The starting design was a helical minibinder of 94 residues, modelled against a Roadblock/LAMTOR2 domain-containing protein.

Target sequence: MSAPALDPAGLNLAPLLDVRGVQRAGVVDGNGQILNMVGSGATDPTIVAAARAVLQSLQAATDSPTWHDLLLDLDSGPLLLTPCGEGMLLVRFDEVPSLGRVRLGVRRVLAQAAGE

Starting binder sequence: SEAEELIEEILRRFRRFAKRRIKEAEEAEDEEEIEELVKEFKKVFVKTFKRLKKLYEEAGFSPEEAEQMAQSAIAKYYVRFMMAVEKIRKKMKQ

The binder laid its second and third helices across a largely hydrophobic surface formed by helix and strand residues of the target. From binder helix 2, Lys42, Phe45, Val46, Phe49 and Lys50 together covered target Ser57, Leu58, Ala61 and Thr62. In helix 3, Gln71 met target Leu58 and Leu70, Tyr78 lay against target Val54 and hydrogen-bonded to Ser57, and Val79 touched target Val54 and Leu72. Further along, binder Arg80 formed a salt bridge with target Asp75, while binder Met82, Met83 and Glu86 covered target Thr46, Ile47, Ala50 and Ala53.

All structures and outcomes were computed, with each variant judged by a predicted interface score rather than by experiment. Each mutation was made in the best binder so far, called the template, and compared with it.

E86A raised predicted affinity over the starting design and became the template. Glu86, late in binder helix 3, had packed against target Thr46, whereas alanine only grazed it. Since no contact was gained, the benefit may have come from removing a long, charged side chain from the edge of a mostly nonpolar patch.

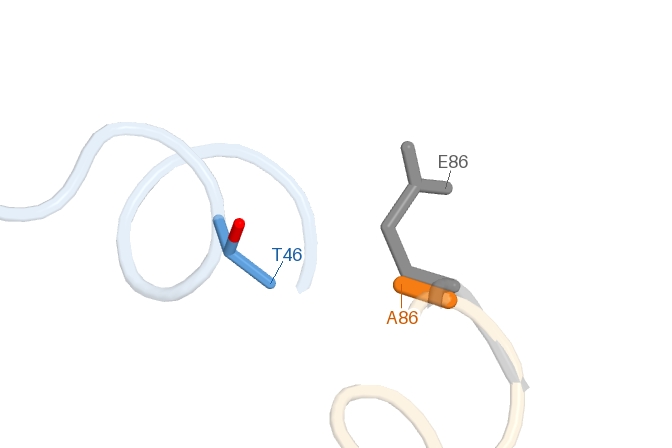
E86A is shown beside target Thr46, with the old side chain in gray, the new one in orange and the target residue in blue. These views use one predicted model apiece and draw its polar contacts as dashes; a bond that most other predictions lack is treated as absent in the text.

K90V was far inferior by the score, and Lys90 was kept. Neither lysine nor valine made a lasting target contact from this position near the end of binder helix 3, so the contacts did not explain the loss. Valine's poor helix propensity and the removal of a positive charge were possible causes.

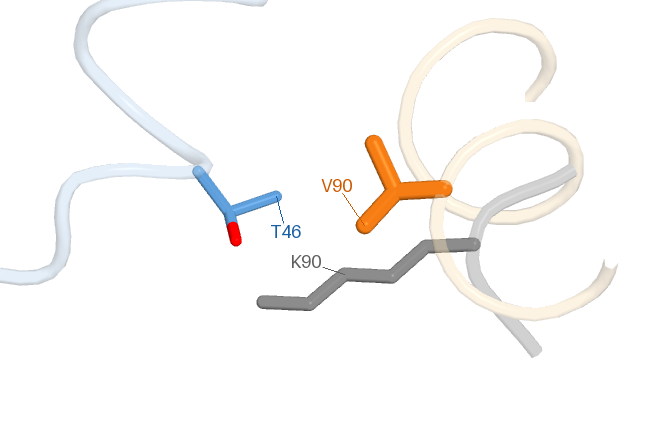
K90V is shown with target Thr46, with the old binder superimposed on the new pose.

With K42F, predicted affinity fell sharply, and the mutation was dropped. Lys42 in binder helix 2 had rested against target Ser57, and phenylalanine did the same without finding another partner. A rigid aromatic ring may have suited this small polar neighbour less well than a flexible, charged chain.

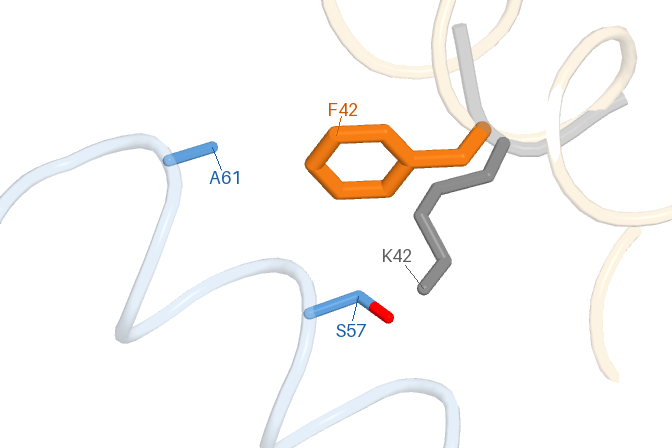
K42F is shown with target Ser57 and Ala61.

V79F was superior by the score and was carried forward, making V79F+E86A the template. Valine in binder helix 3 had reached target Val54 and Leu72. Phenylalanine gave up the Val54 contact but spanned Ile47, Ala50 and Ala51 on the target helix and Leu72, Leu74 and Leu79 on the adjoining strands and loop. Binder Met83 also gained contact with target Ala50, and binder Ala86 settled against target Thr46. The ring appeared to fill a hydrophobic pocket that valine was too short to occupy, with the small target alanines leaving room for it.

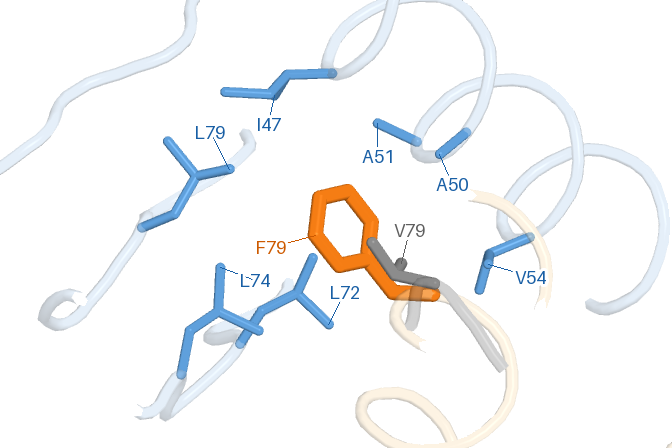
V79F is shown among target Ile47, Ala50, Ala51, Val54, Leu72, Leu74 and Leu79.

R80F lowered predicted affinity and was not retained. The mutation exchanged the salt bridge between binder Arg80 and target Asp75 for packing against target Leu74. At this acidic loop, a nonpolar contact apparently did not make up for the loss of a complementary, readily solvated arginine.

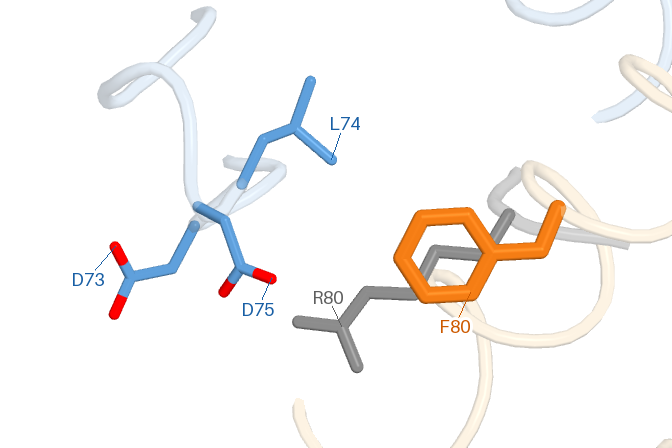
R80F is shown with target Asp73, Leu74 and Asp75.

M82Y proved far inferior to the template by the score. Met82 in binder helix 3 had lain over target Ala50 and Ala53, and tyrosine kept both contacts while adding target Ala49. Alanines let helices approach closely, so a flexible methionine probably fitted where a bulky ring with a polar hydroxyl was harder to accommodate.

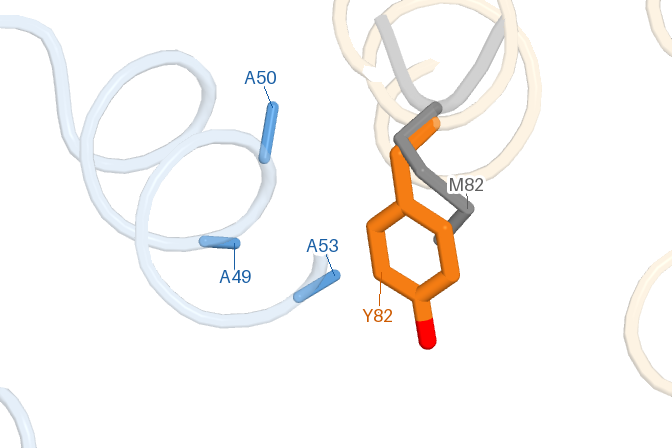
M82Y is shown against target Ala49, Ala50 and Ala53.

A75I caused a large fall in predicted affinity. Ala75 in binder helix 3 had packed against target Leu70, whereas isoleucine contacted target Val54 and Leu72 instead. These partners were also hydrophobic, which pointed to a problem of shape: the larger, branched side chain may have hindered the close seating of the helix.

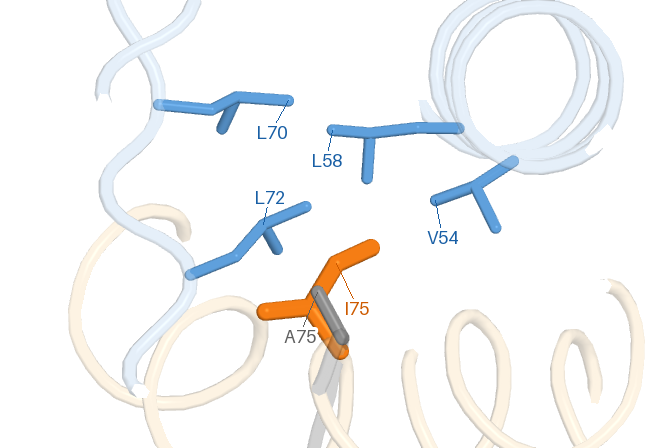
A75I is shown with target Val54, Leu58, Leu70 and Leu72.

F79I was inferior by the score, so the binder kept Phe79. Isoleucine touched target Ala50, Ala51, Val54 and Leu72 but no longer reached Ile47, Leu74 or Leu79, and binder Ala86 lost its packing against target Thr46. Taken with the original valine, this suggested that the pocket called for the reach of the ring as well as hydrophobic character.

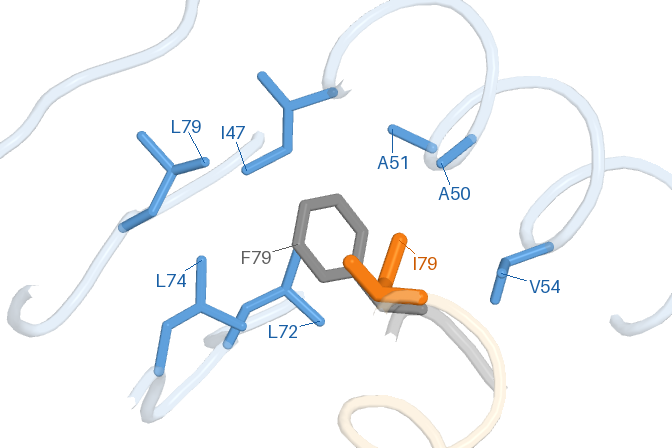
F79I is shown among target Ile47, Ala50, Ala51, Val54, Leu72, Leu74 and Leu79.

E67V left predicted affinity essentially unchanged, and the template remained V79F+E86A. Glu67, early in binder helix 3, had leaned on target Thr62, which the shorter valine hardly reached. That peripheral contact seemed to contribute little.

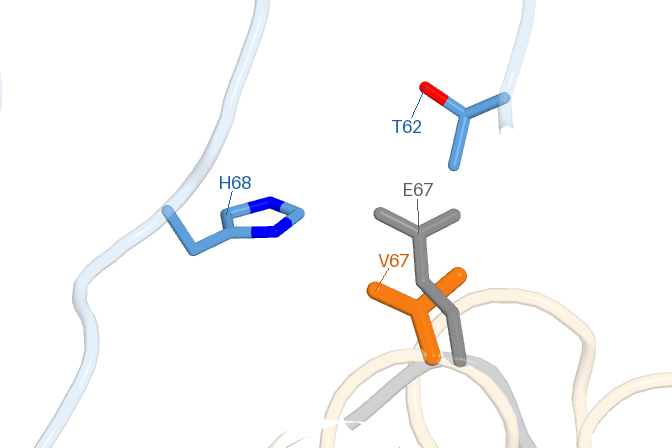
E67V is shown with target Thr62 and His68.

A86N was comparable to the template by the score and was not adopted. Binder Ala86 had packed against target Thr46, while asparagine made only glancing contact with target Thr46, Ala49 and Ala50. The similar performance of two neutral residues fitted the idea that the original glutamate had been hampered by its charge or length.

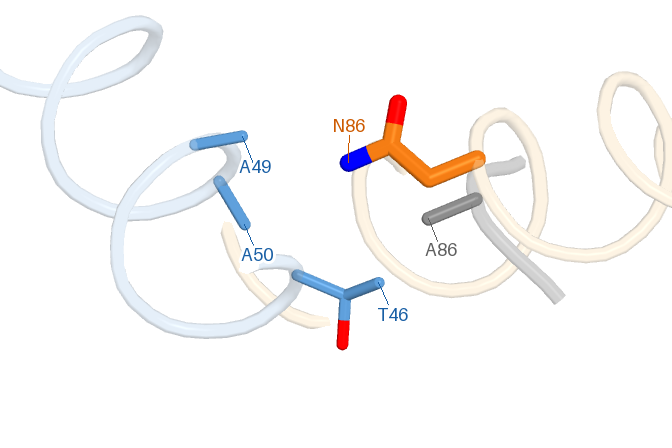
A86N is shown with target Thr46, Ala49 and Ala50.

R16E made no appreciable difference to predicted affinity, and Arg16 stayed. The position lay in binder helix 1, where neither side chain engaged the target consistently. Distance from the interface probably explained why even a charge reversal was tolerated.

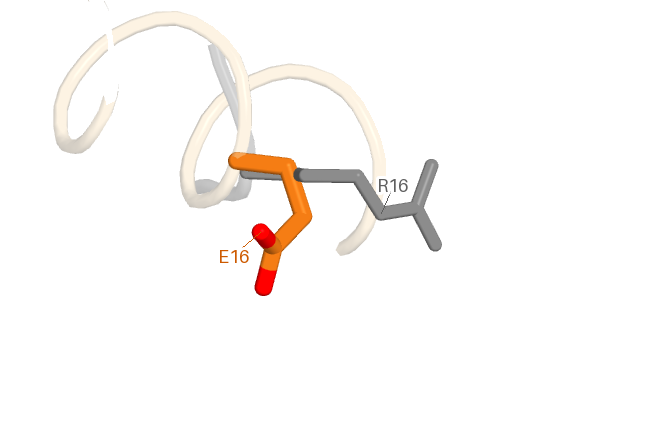
R16E is shown on the binder, with no target residue near enough to be drawn.

E67P scored about level with the template and was not carried forward. Proline gave up the contact between binder Glu67 and target Thr62, and the salt bridge from binder Arg80 to target Asp75 also disappeared. Proline may have been tolerated because it sat near the start of helix 3, where it disrupts fewer backbone hydrogen bonds. The result also cautioned against blaming the R80F loss on the salt bridge alone.

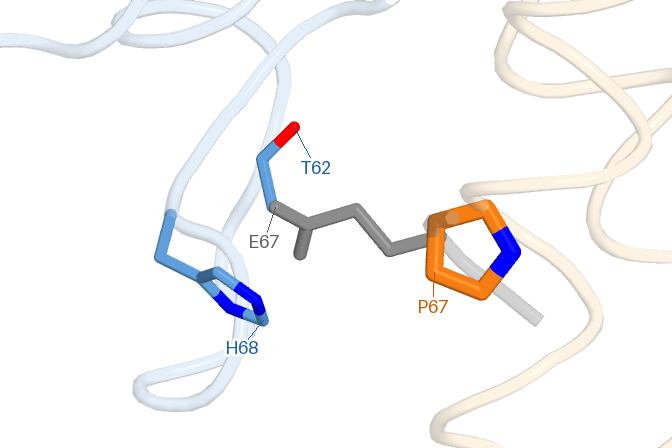
E67P is shown with target Thr62 and His68.

With Y78N, predicted affinity held roughly steady, and the template was unchanged. Like tyrosine, asparagine in binder helix 3 packed against target Val54 and hydrogen-bonded to target Ser57, although it lost the packing against that serine. Elsewhere, binder Lys42 and Phe79 gained contacts with target Ser57 and Val54, respectively, binder Lys50 formed a salt bridge with target Asp63, and binder Ala75 parted from target Leu70. The ring thus seemed dispensable, perhaps because the hydrogen bond survived or because the other adjustments compensated.

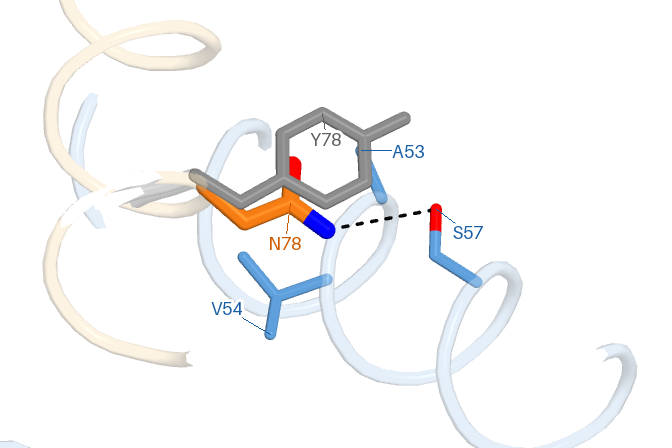
Y78N is shown with target Ala53, Val54 and Ser57.

F45T was inferior by a wide margin in the score. Phe45 in binder helix 2 had covered target Ser57 and Leu58, whereas threonine held no stable contact. Binder Phe49 also lost target Thr62, and binder Gln71 lost target Leu58. A new hydrogen bond from binder Glu67 to target Thr62 did not offset these changes. The ring probably both buried the target leucine and supported the packing around it.

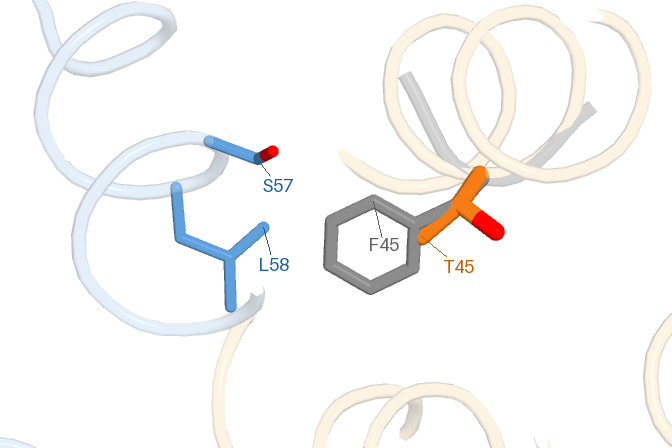
F45T is shown with target Ser57 and Leu58.

E64T had little effect on predicted affinity and was set aside. Glu64, at the beginning of binder helix 3, had packed against target His68, which threonine only brushed, and binder Ala86 lost its contact with target Thr46. Neither of these contacts, at opposite ends of the interface, appeared essential.

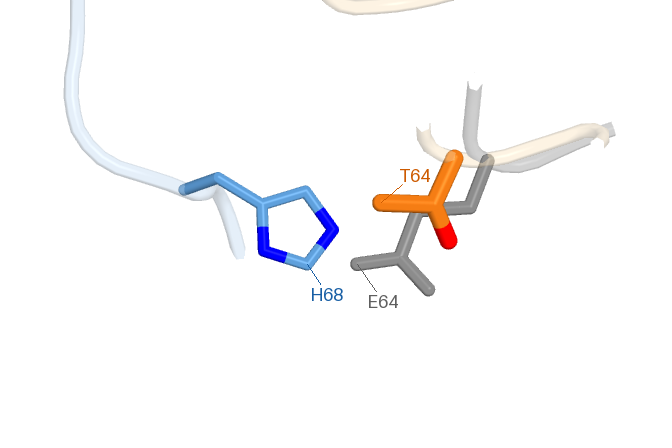
E64T is shown beside target His68.

Q68S reduced predicted affinity, so Gln68 was retained. This glutamine in binder helix 3 had only skimmed His68 and Asp69 in a target loop, and serine made no persistent contact. The longer amide may have offered weak polar interactions or better helix stability, but such faint contacts did not clearly account for the loss.

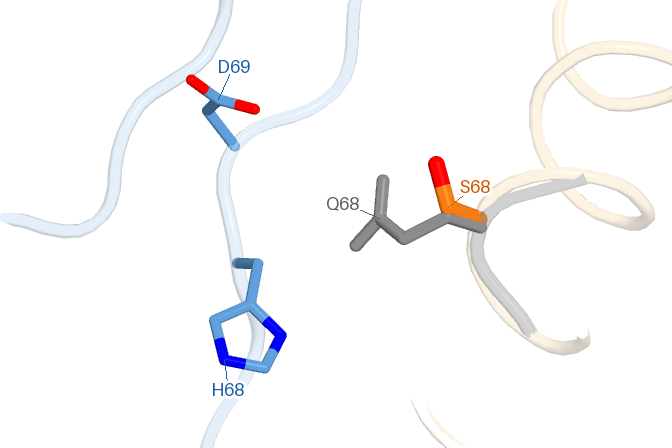
Q68S is shown with target His68 and Asp69.

K42Y was inferior to the template by the score. In this template, binder Lys42 made only marginal contact with target Ser57. Tyrosine packed against that serine, but binder Phe45 lost its own contact with it, and binder Lys50 came away from target Ala61. Together with K42F, this suggested that an aromatic ring here interfered with the seating of helix 2.

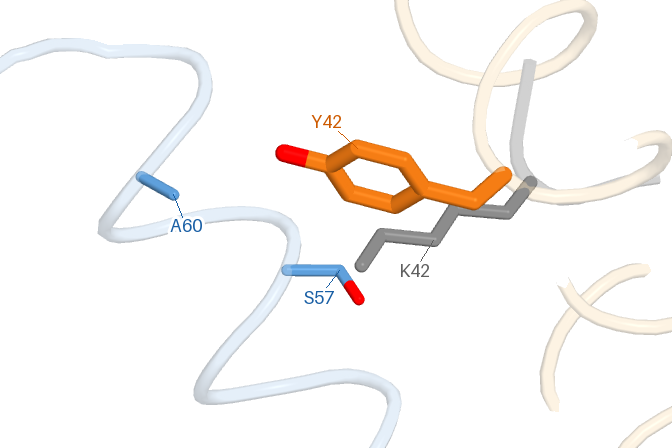
K42Y is shown with target Ser57 and Ala60.

The best design overall was V79F+E86A. It was far superior to the starting design by the score, and its interface was predicted with confidence.

Final binder sequence: SEAEELIEEILRRFRRFAKRRIKEAEEAEDEEEIEELVKEFKKVFVKTFKRLKKLYEEAGFSPEEAEQMAQSAIAKYYFRFMMAVAKIRKKMKQ

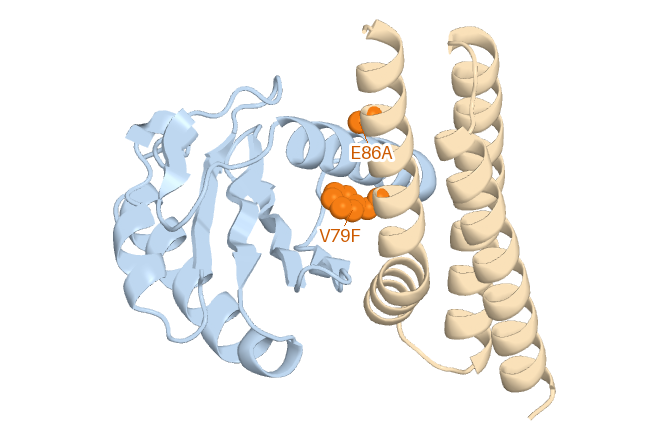
The final complex is shown with the target in pale blue, the binder in pale orange and the mutated binder side chains, Phe79 and Ala86, as orange spheres.

Overall, the predictions favored a binder with two aromatic anchors: Phe79 in the pocket lined by target Ile47, Ala50, Ala51, Leu72, Leu74 and Leu79, and Phe45 over target Ser57 and Leu58. Around these, they favored a small alanine at binder position 75, a flexible methionine at 82 over the target's alanines, and a short, neutral residue at 86 beside target Thr46. Binder Arg80, facing target Asp75, was preferred to its replacement, as were binder Lys42, Gln68 and Lys90 despite their sparse or absent contacts. Binder position 78 accepted either tyrosine or asparagine, both hydrogen-bonding to target Ser57, and positions 16, 64 and 67 tolerated the mutations tried. The predictions argued against shrinking either anchor, placing aromatic rings at binder positions 42, 80 or 82, shortening Gln68 to serine, and introducing β-branched residues at 75 or 90.